# Antibody contacts with the putative mRNA interferase YoeB

The starting design was an antibody Fv whose heavy (VH) and light (VL) variable domains both sat against YoeB, a putative bacterial mRNA interferase. Every structure and binding outcome described here was predicted computationally rather than measured.

Target sequence: MEIVFLPKANDDLDFWKKSGNSIVQKKIHSLLLAISDSPFEGIGKPEPLKYNLTGKWSRRINSEHRIIYAVSEIEQIIKIYSLRGHYN

Starting design: VH: EVQLVESGGGLVKPGGSLRLSCAASGFTLSKYNMHWVRQTPEKRLEWVATISKIFDLPYFPDSVKGRFTISRDNAKNSLYLQMNSLRAEDTAVYYCARQGYLRVGGSYRYLEVWGQGTTVTVSS VL: DIVMTQTPLSLSVTPGQPASISCKSSQRLKPSFGRYYLNWYLQKPGQSPQLLIYYASNRASGVPDRFSGSGSGTDFTLKISRVEAEDVGVYYCMQNSDLKFTFGGGTKVEIK

In silico complex, binder last:
């Protein structure tokens, strides 16, 4: 399924690119492939989010950072909201 | 109009080095995942390197990891494979290949455009 | 790594007759939204490989409808309903279920 990066996600990609952190960059890449193939299962502890984030999912990059995303079945796309930080 | 043209192949002794080039035309190389695939004298196809469009991350199979590096020069619209510590089993035709494009965040899971190949022979 | 095994290794076909090529994976290929990342390539004599079938059953642009692909799990098949002289070459299956691409050993198709 196609992945689309929303504005904050694009900023986060630029941040990770400039950081030169290859460990995180490789982890992000593997997580994006996993999300594209099976958005609700696989690596990174996929979890549905609750409350004001209902309909969104998270995957773990490391202890500090998460990928936040949602699946649009109608558009057949996966929207990436964030690749930096974590929710409560 | 989309083309990939490999060059830099030749005869090299075991332990030597060689740099392959792949000139892309008709598209912007940096928007695509790009790959090197080799064909052995036995006609087996083997993947040997990838550079991702996200972060320009390099990937290699264990057989070449640590000996090969992959890079691209976006200004020249060119892809490179640096091969060091060459062995007889590295003898092959090396193809540059473009993975299918699926918008900004996605890619098709197939190699849609291949170059003509460049021959590398590793022999004493 | 996922090993792809093709049979037969070679196939000699009378023009106008059907041909069938099998590709088996060492592990089940998990589908993604009903799609198997199993592709077929044709390398004609003196040429580089070219995409023939993608995602098990979809013909690439410009590929004649005499070519069809099918299969699931570990077992995949390429069929040519009526082999023509231009179909000679080596056929390869390839899986791309992760960052590691693996190819079958190839099936040489010749005309009798």
């Amino acid at each position: 399924m196609e992945i689309v990066f929303l504005p904050k996600a694009n900023d986060d990609l630029d941040f990770w690119k400039k950081s030169g952190n290859s460990i995180v960059q490789k982890k992000i890449h593997s997580l994006l492939l996993a999300i594209s193939d099976s958005p609700f299962e696989g690596i990174g502890k996929p979890e549905p989010l609750k409350y004001n984030l209902t309909g969104k999912w998270s995957r773990r990059i490391n202890s500090e950072h998460r990928i936040i995303y949602a699946v649009s079945e109608i558009e057949q796309i996966i929207k990436i909201y964030s690749l930096r930080g974590h929710y409560n | 109009e989309v083309q990939l043209v490999e060059s830099g192949g030749g005869l090299v002794k075991p332990g030597g080095s060689l740099r392959l080039s792949c000139a892309a035309s008709g598209f912007t190389l940096s928007k695509y995942n790009m790959h090197w695939v080799r064909q052995t004298p036995e006609k087996r196809l083997e993947w040997v390197a990838t550079i991702s469009k996200i972060f320009d991350l390099p990937y290699f199979p264990d057989s070449v990891k640590g000996r090969f590096t992959i890079s691209r020069d976006n200004a020249k619209n060119s892809l490179y494979l640096q091969m060091n510590s060459l062995r007889a089993e590295d003898t092959a035709v090396y193809y540059c290949a473009r993975q299918g494009y699926l918008r900004v965040g996605g890619s098709y899971r197939y190699l849609e455009v291949w170059g003509q190949g460049t021959t590398v022979t590793v022999s004493s | 790594d996922i090993v792809m095994t093709q049979t037969p290794l070679s196939l000699s076909v009378t023009p106008g007759q059907p041909a069938s090529i099998s590709c088996k994976s060492s592990q089940r290929l998990k589908p993604s939204f009903g799609r198997y990342y199993l592709n077929w390539y044709l390398q004609k004599p003196g040429q580089s490989p070219q995409l023939l079938i993608y995602y098990a059953s979809n013909r690439a642009s410009g590929v004649p409808d005499r070519f069809s692909g099918s299969g699931s799990g570990t077992d995949f098949t390429l069929k040519i309903s009526r082999v023509e002289a231009e179909d000679v070459g080596v056929y390869y299956c390839m899986q791309n279920s992760d960052l590691k691409f693996t190819f079958g050993g190839g099936t040489k198709v010749e005309i009798k």

Numbering is sequential along each chain. Antibody residues are marked VH or VL, and unmarked residues belong to YoeB.

In CDR-H2, VH Phe55 lay among the helical residues Leu13, Trp16, Lys17, Gln25 and Ile28. VH Leu57 rested on Gln25, Lys26 and His29, VH Tyr59 hydrogen-bonded to His29, and VH Ile54 touched Phe5. In CDR-H3, VH Leu102 met Glu2, while VH Arg103 and VH Arg109 formed salt bridges with Glu2 and Asp37, respectively. VL Ser32 and VL Tyr37 also hydrogen-bonded to Asp37, VL Phe33 covered Met1 and Pro39, and VL Leu99 met Leu33.

## 1. VH 59 and 105, VL 32 and 33

With VH Tyr59→Asn + VH Gly105→Ile + VL Ser32→Tyr + VL Phe33→Tyr, predicted affinity was lower than for the starting design, which remained the parent sequence. The short VH Asn59 lost the tyrosine's packing and hydrogen bond with His29, although VH Ile105 now reached that residue. VL Tyr32 gave up the bond to the Asp37 backbone, and VL Tyr33 kept Pro39 but lost Met1. Any of these losses could have contributed.

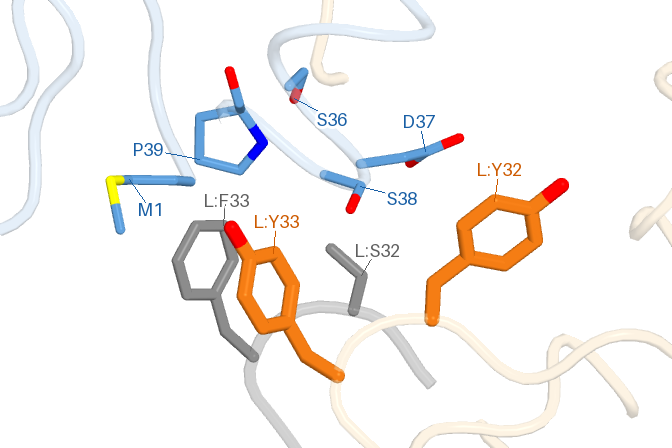
VL Phe33→Tyr and VL Ser32→Tyr, with old side chains gray, new ones orange, and target residues Met1 and Ser36 to Pro39 blue. Here and below, any dashes link polar atoms that lie close in one sampled model; only those that persist from model to model count as bonds in the text.

## 2. VH 57, VL 33

VH Leu57→Asn + VL Phe33→Val was predicted to destabilize the complex severely. No reliable pose emerged, so the new contacts were unknown. A polar amide may have replaced leucine poorly along Gln25, Lys26 and His29, and valine may have been too short to span Met1 and Pro39.

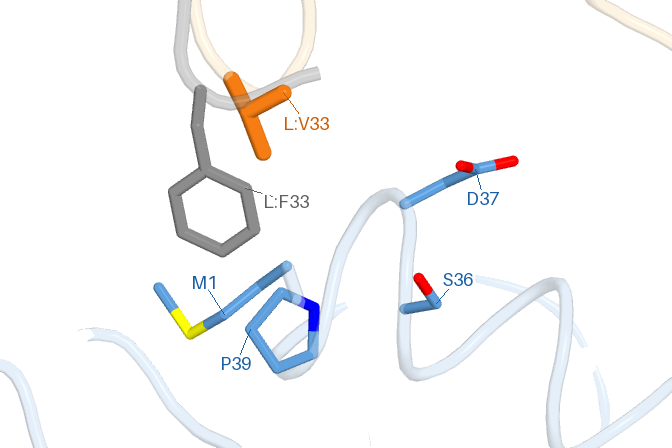
VL Phe33→Val, superimposed on the parent pose beside Met1, Ser36, Asp37 and Pro39.

## 3. VH 102, VL 96

The design carrying VH Leu102→Ser + VL Asn96→Ser ranked higher and became the parent sequence. VH Ser102 only grazed Glu2, where leucine had packed, and VL position 96 in CDR-L3 made no lasting contact in either form. A small polar residue may suit the surroundings of a carboxylate better, but the contacts did not explain the gain.

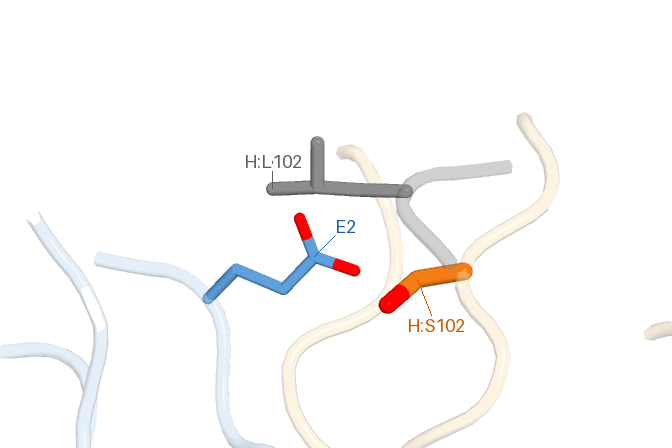
VH Leu102→Ser beside Glu2.

## 4. VH 102 and 104

VH Ser102→Asn + VH Val104→Leu was predicted to be deleterious and was dropped. Asparagine, like serine, scarcely reached Glu2, while VH Leu104 lay against Val4 and Ile77 instead of valine's partners, Glu2 and Ile3. New contacts appeared, including a salt bridge from VL Arg35 to Glu2, but VL Tyr37 lost its bond to Asp37. The interface seems to have shifted without net benefit.

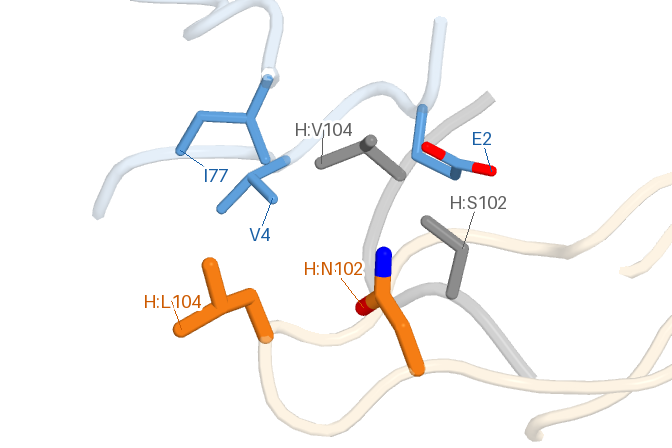
VH Val104→Leu and VH Ser102→Asn near Glu2, Val4 and Ile77, with the parent superimposed on the new pose.

## 5. VH 55 and 109

Predicted affinity for VH Phe55→Leu + VH Arg109→Glu was far lower, and the antibody could not be placed with confidence. Leucine probably filled less of the site between Leu13, Trp16 and Ile28, while glutamate would put a negative charge where arginine had paired with Asp37. The two effects could not be separated.

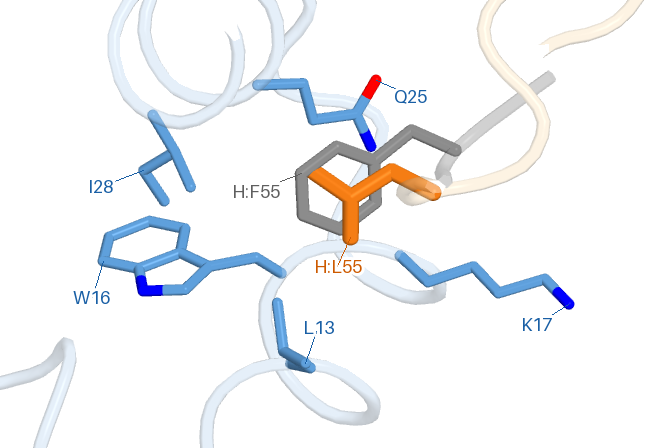
VH Phe55→Leu with Leu13, Trp16, Lys17, Gln25 and Ile28.

## 6. VH 109, VL 37

VH Arg109→Leu + VL Tyr37→His ranked lower than the parent sequence. Leucine made no stable contact in place of the salt bridge to Asp37, and histidine only brushed that aspartate, to which tyrosine had hydrogen-bonded. VL Ser32 lost its packing there too. A new backbone hydrogen bond between VH Arg103 and Glu2 apparently did not compensate for stripping Asp37 of these partners.

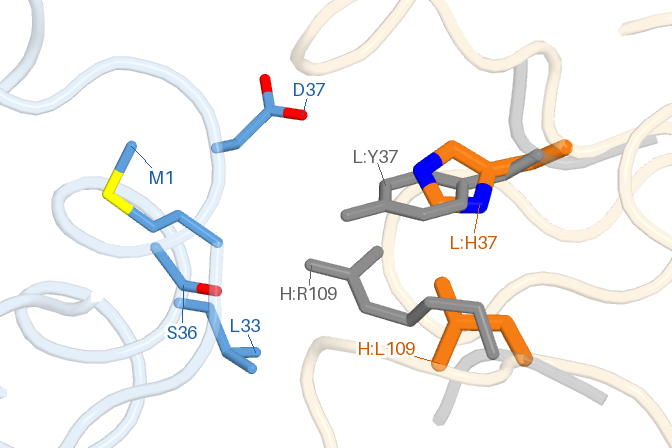
VH Arg109→Leu and VL Tyr37→His near Met1, Leu33, Ser36 and Asp37.

## 7. VH 33, VL 32

VH Asn33→Asp + VL Ser32→Ala was predicted to be beneficial, and both edits entered the parent sequence. VH position 33 in CDR-H1 had no persistent contact before or after, and VL Ala32 leaned on Asp37 as serine had. Elsewhere, VH Pro58 gained a backbone hydrogen bond to Lys26, VH Tyr59 packed against the same lysine, and VH Val104 reached Leu32. The benefit may therefore have come indirectly, from how the loops settled.

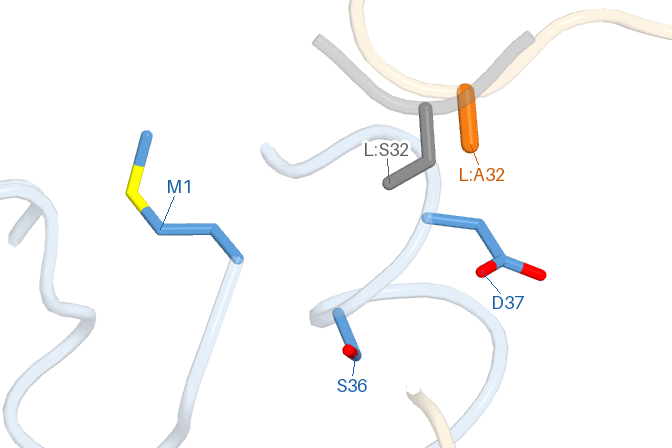
VL Ser32→Ala beside Met1, Ser36 and Asp37.

## 8. VH 54 and 106, VL 33 and 37

VH Ile54→Leu + VH Gly106→Glu + VL Phe33→Met + VL Tyr37→His was predicted to stabilize the complex, and all four edits were carried forward. Where glycine had hardly met the target, VH Glu106 packed against Ile3, Leu33 and Ser36 and hydrogen-bonded to the Ile3 backbone, bridging strand and helix. The flexible VL Met33 kept Met1 and Pro39 while adding packing and a backbone-to-backbone bond with Asp37. VH Leu54 touched His29, as isoleucine by then did.

VL His37 preserved the hydrogen bond to Asp37, unlike in design 6, perhaps because VH Arg109 was present. The added contacts plausibly explained the gain, although no edit was tested alone.

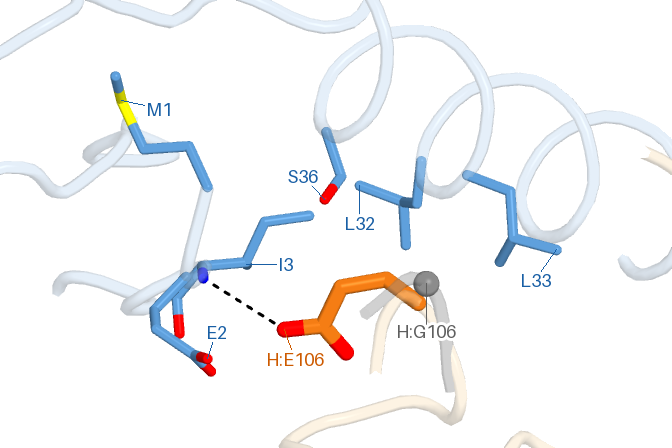
VH Gly106→Glu among Met1, Glu2, Ile3, Leu32, Leu33 and Ser36.

## 9. VH 55 and 104

VH Phe55→Gln + VH Val104→Leu ranked far lower than the new parent sequence. Glutamine bonded to the Leu13 backbone but relinquished Trp16, Gln25 and Ile28, suggesting that a polar contact could not replace the ring's broad packing. VH Leu104 merely skimmed Ile3 and Leu32, whereas valine had sat against Phe5 and Leu32. VH Glu106 also lost its hold on Ile3.

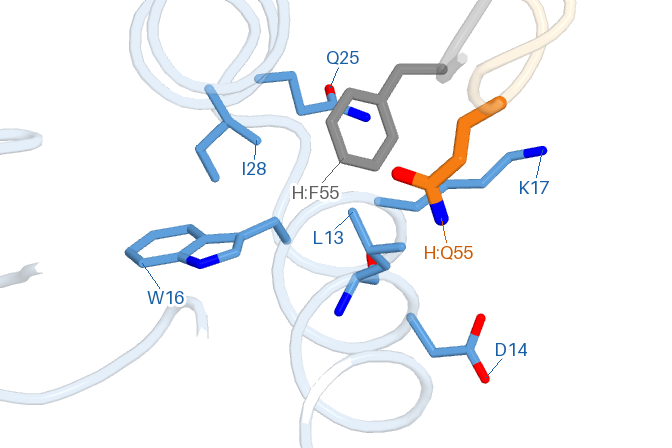
VH Phe55→Gln with Leu13, Asp14, Trp16, Lys17, Gln25 and Ile28.

## 10. VH 55, VL 31

For VH Phe55→Tyr + VL Pro31→His, predicted affinity was lower. Tyrosine retained most of the ring's contacts and bonded to the Leu13 backbone, but lost Ile28, possibly to accommodate its hydroxyl. VL His31 stayed as peripheral to Asp37 and Ser38 as proline had been, yet VL Met33 lost Pro39 and its backbone bond to Asp37. The proline may have helped shape CDR-L1.

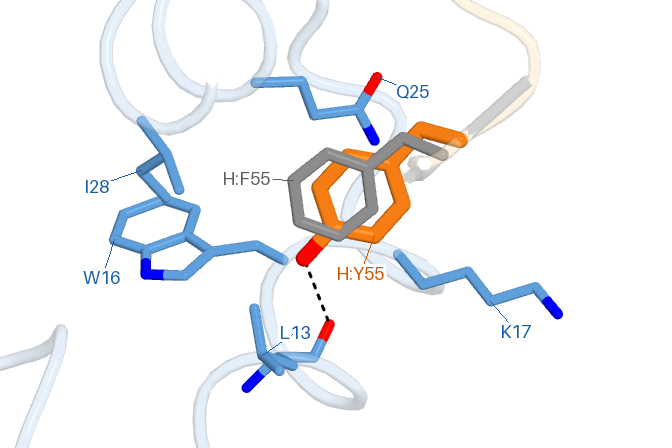
VH Phe55→Tyr with Leu13, Trp16, Lys17, Gln25 and Ile28.

## 11. VH 108, VL 99

VH Tyr108→Asn + VL Leu99→Gln was predicted to be roughly neutral, leaving the parent sequence unchanged. Neither residue at VH position 108 engaged the target steadily. VL Gln99 kept the contact with Leu33 and exchanged packing against His29 for a hydrogen bond, seemingly an even trade.

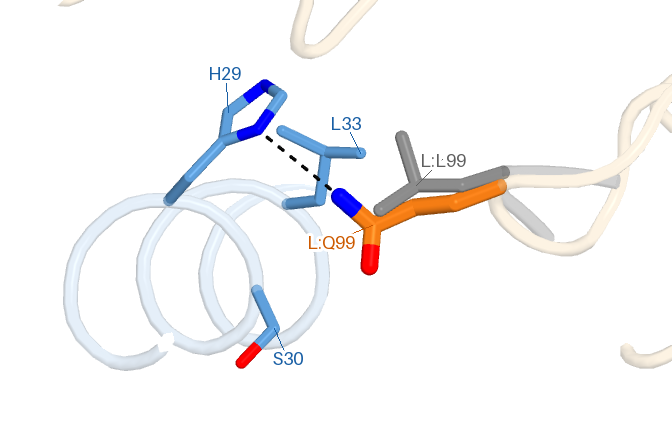
VL Leu99→Gln beside His29, Ser30 and Leu33.

## 12. VH 54 and 58

VH Leu54→Ile + VH Pro58→Arg was predicted to destabilize the complex. Both positions kept their contacts, the first with His29 and the second through its backbone with Lys26. The losses lay in CDR-H3, where VH Arg103 left Phe5 and VH Glu106 left Ile3. Altered branching or removal of the rigid proline may have changed how the loops sat together.

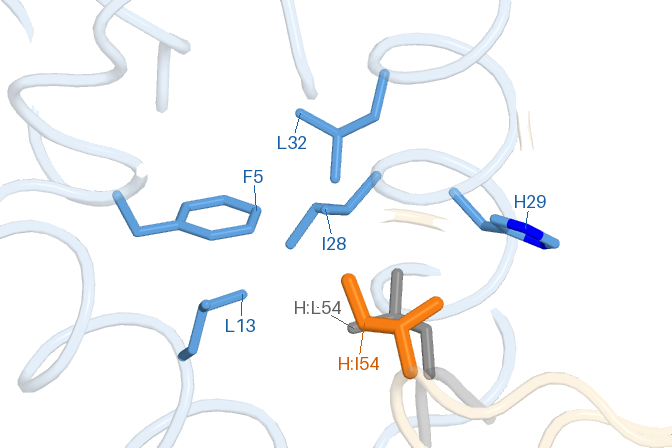
VH Leu54→Ile among Phe5, Leu13, Ile28, His29 and Leu32.

## 13. VH 59 and 105

VH Tyr59→Leu + VH Gly105→Thr was predicted to be strongly deleterious. Tyrosine had covered Lys26 and His29 and hydrogen-bonded to the latter, whereas leucine scarcely reached His29. The bond from VH Pro58 to Lys26 also disappeared. VH Thr105, replacing a glycine at the edge of Leu33, packed against and bonded to His29. As in design 1, reaching His29 from this position apparently did not make up for losing the tyrosine.

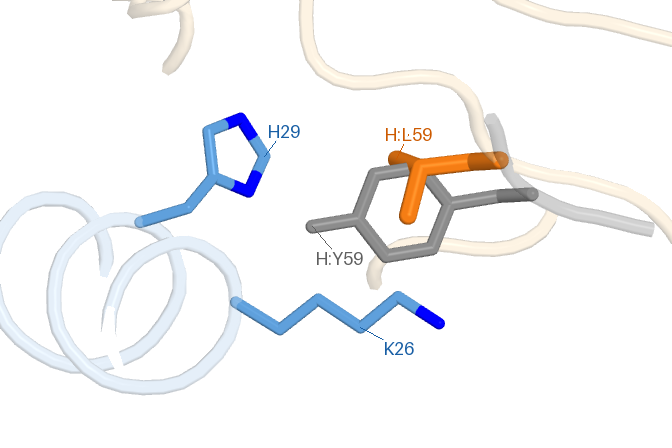
VH Tyr59→Leu beside Lys26 and His29.

## 14. VH 57 and 58

With VH Leu57→Tyr + VH Pro58→Glu, predicted affinity was much lower. Tyrosine kept Lys26 but not Gln25 or His29, and glutamate lacked proline's backbone bond to Lys26, forming no salt bridge despite its complementary charge. VH Tyr59 lost Lys26 as well. The larger ring or the altered backbone may have displaced CDR-H2 from the helix.

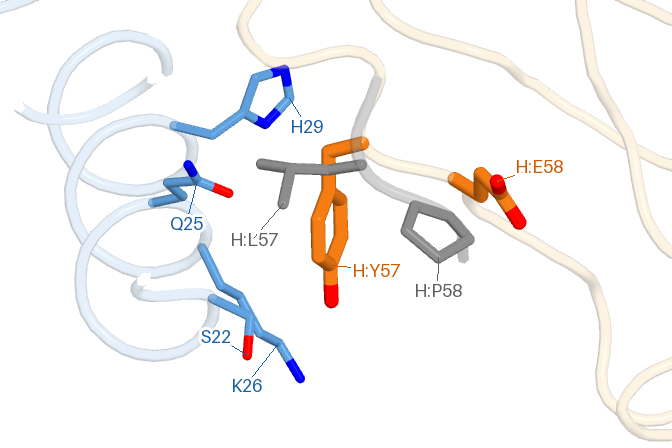
VH Leu57→Tyr and VH Pro58→Glu near Ser22, Gln25, Lys26 and His29.

## 15. VH 52, 55 and 107, VL 99

The combination VH Ser52→Gly + VH Phe55→Ser + VH Ser107→His + VL Leu99→Met ranked far lower and gave no dependable pose. Both original serines had been marginal to the interface, and VL position 99 had tolerated glutamine. Removing the ring from the site around Leu13 and Trp16 was thus the likeliest cause, though an unproven one.

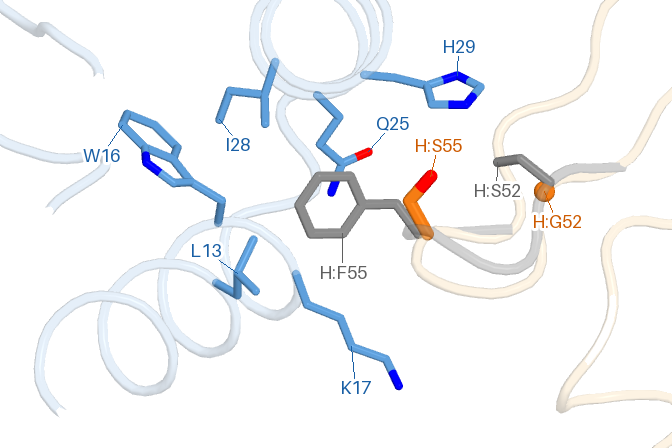
VH Phe55→Ser and VH Ser52→Gly, superimposed on the parent pose near Leu13, Trp16, Lys17, Gln25, Ile28 and His29.

## 16. VH 107, VL 33

VH Ser107→Thr + VL Met33→Gln left predicted affinity essentially unchanged and was not retained. Threonine, like serine, remained at the rim near Met1 and Ser36. Glutamine lost packing against Asp37 and Pro39 but kept Met1 and the backbone bond to Asp37, which may be the more important contacts there.

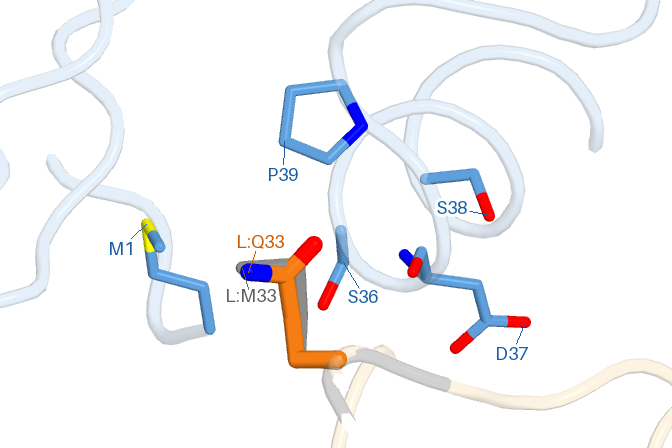
VL Met33→Gln beside Met1 and Ser36 to Pro39.

## 17. VH 52, 59, 104 and 106

VH Ser52→Val + VH Tyr59→Trp + VH Val104→Ile + VH Glu106→Tyr ranked lower than the parent sequence. VH Val52 closed on His29, and VH Ile104 kept Phe5 while exchanging Leu32 for Ile3. VH Trp59 still covered Lys26 and His29 but without the hydrogen bond. VH Tyr106 left the Ile3 backbone to lie along the helix and bond to His29. The bonds from VH Pro58 to Lys26 and VL His37 to Asp37 also vanished, suggesting that added bulk came at the expense of well-placed polar contacts.

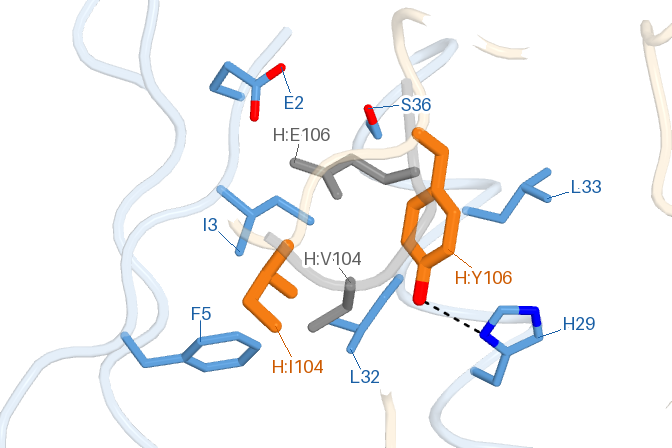
VH Glu106→Tyr and VH Val104→Ile among Glu2, Ile3, Phe5, His29, Leu32, Leu33 and Ser36.

## The final design and the preferences of YoeB

Design 8 was the best overall, ranking far higher than the start, with a confidently predicted interface. It carried VH Asn33→Asp + VH Ile54→Leu + VH Leu102→Ser + VH Gly106→Glu + VL Ser32→Ala + VL Phe33→Met + VL Tyr37→His + VL Asn96→Ser.

Final design: VH: EVQLVESGGGLVKPGGSLRLSCAASGFTLSKYDMHWVRQTPEKRLEWVATISKLFDLPYFPDSVKGRFTISRDNAKNSLYLQMNSLRAEDTAVYYCARQGYSRVGESYRYLEVWGQGTTVTVSS VL: DIVMTQTPLSLSVTPGQPASISCKSSQRLKPAMGRYHLNWYLQKPGQSPQLLIYYASNRASGVPDRFSGSGSGTDFTLKISRVEAEDVGVYYCMQSSDLKFTFGGGTKVEIK

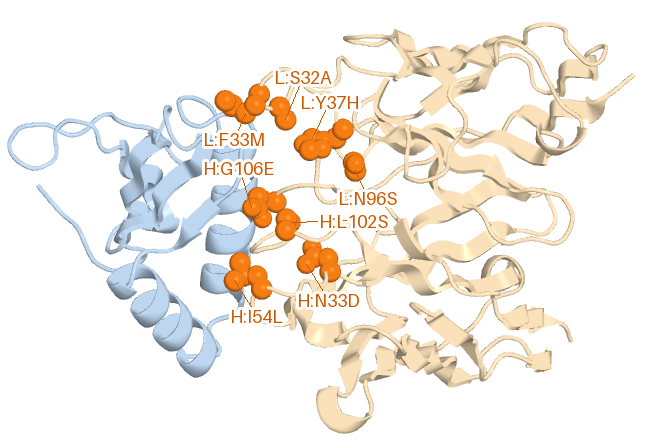
The final complex, with YoeB pale blue, the antibody pale orange, and side chains that differ from the start as orange spheres.

Because edits always came in groups, preferences at single positions remained inferences. Against the helices, the predictions favored phenylalanine at VH 55, reaching from Leu13 and Trp16 to Ile28, and leucine, proline and tyrosine at VH 57 to 59, supplying packing and hydrogen bonds along Lys26 and His29. Nearby they favored leucine at VH 54, a compact valine at VH 104, and glutamate at VH 106 bonded to the Ile3 backbone. Around Asp37, they favored a positive charge at VH 109, a hydrogen-bonding side chain at VL 37, and flexible methionine or glutamine at VL 33 with its backbone engaged.

VH 107, VH 108 and VL 99 tolerated some change. The predictions argued against making VH 55 smaller or more polar, replacing VH Leu57 or VH Tyr59, enlarging VH 104, or depriving Asp37 of its partners, even when new contacts formed elsewhere.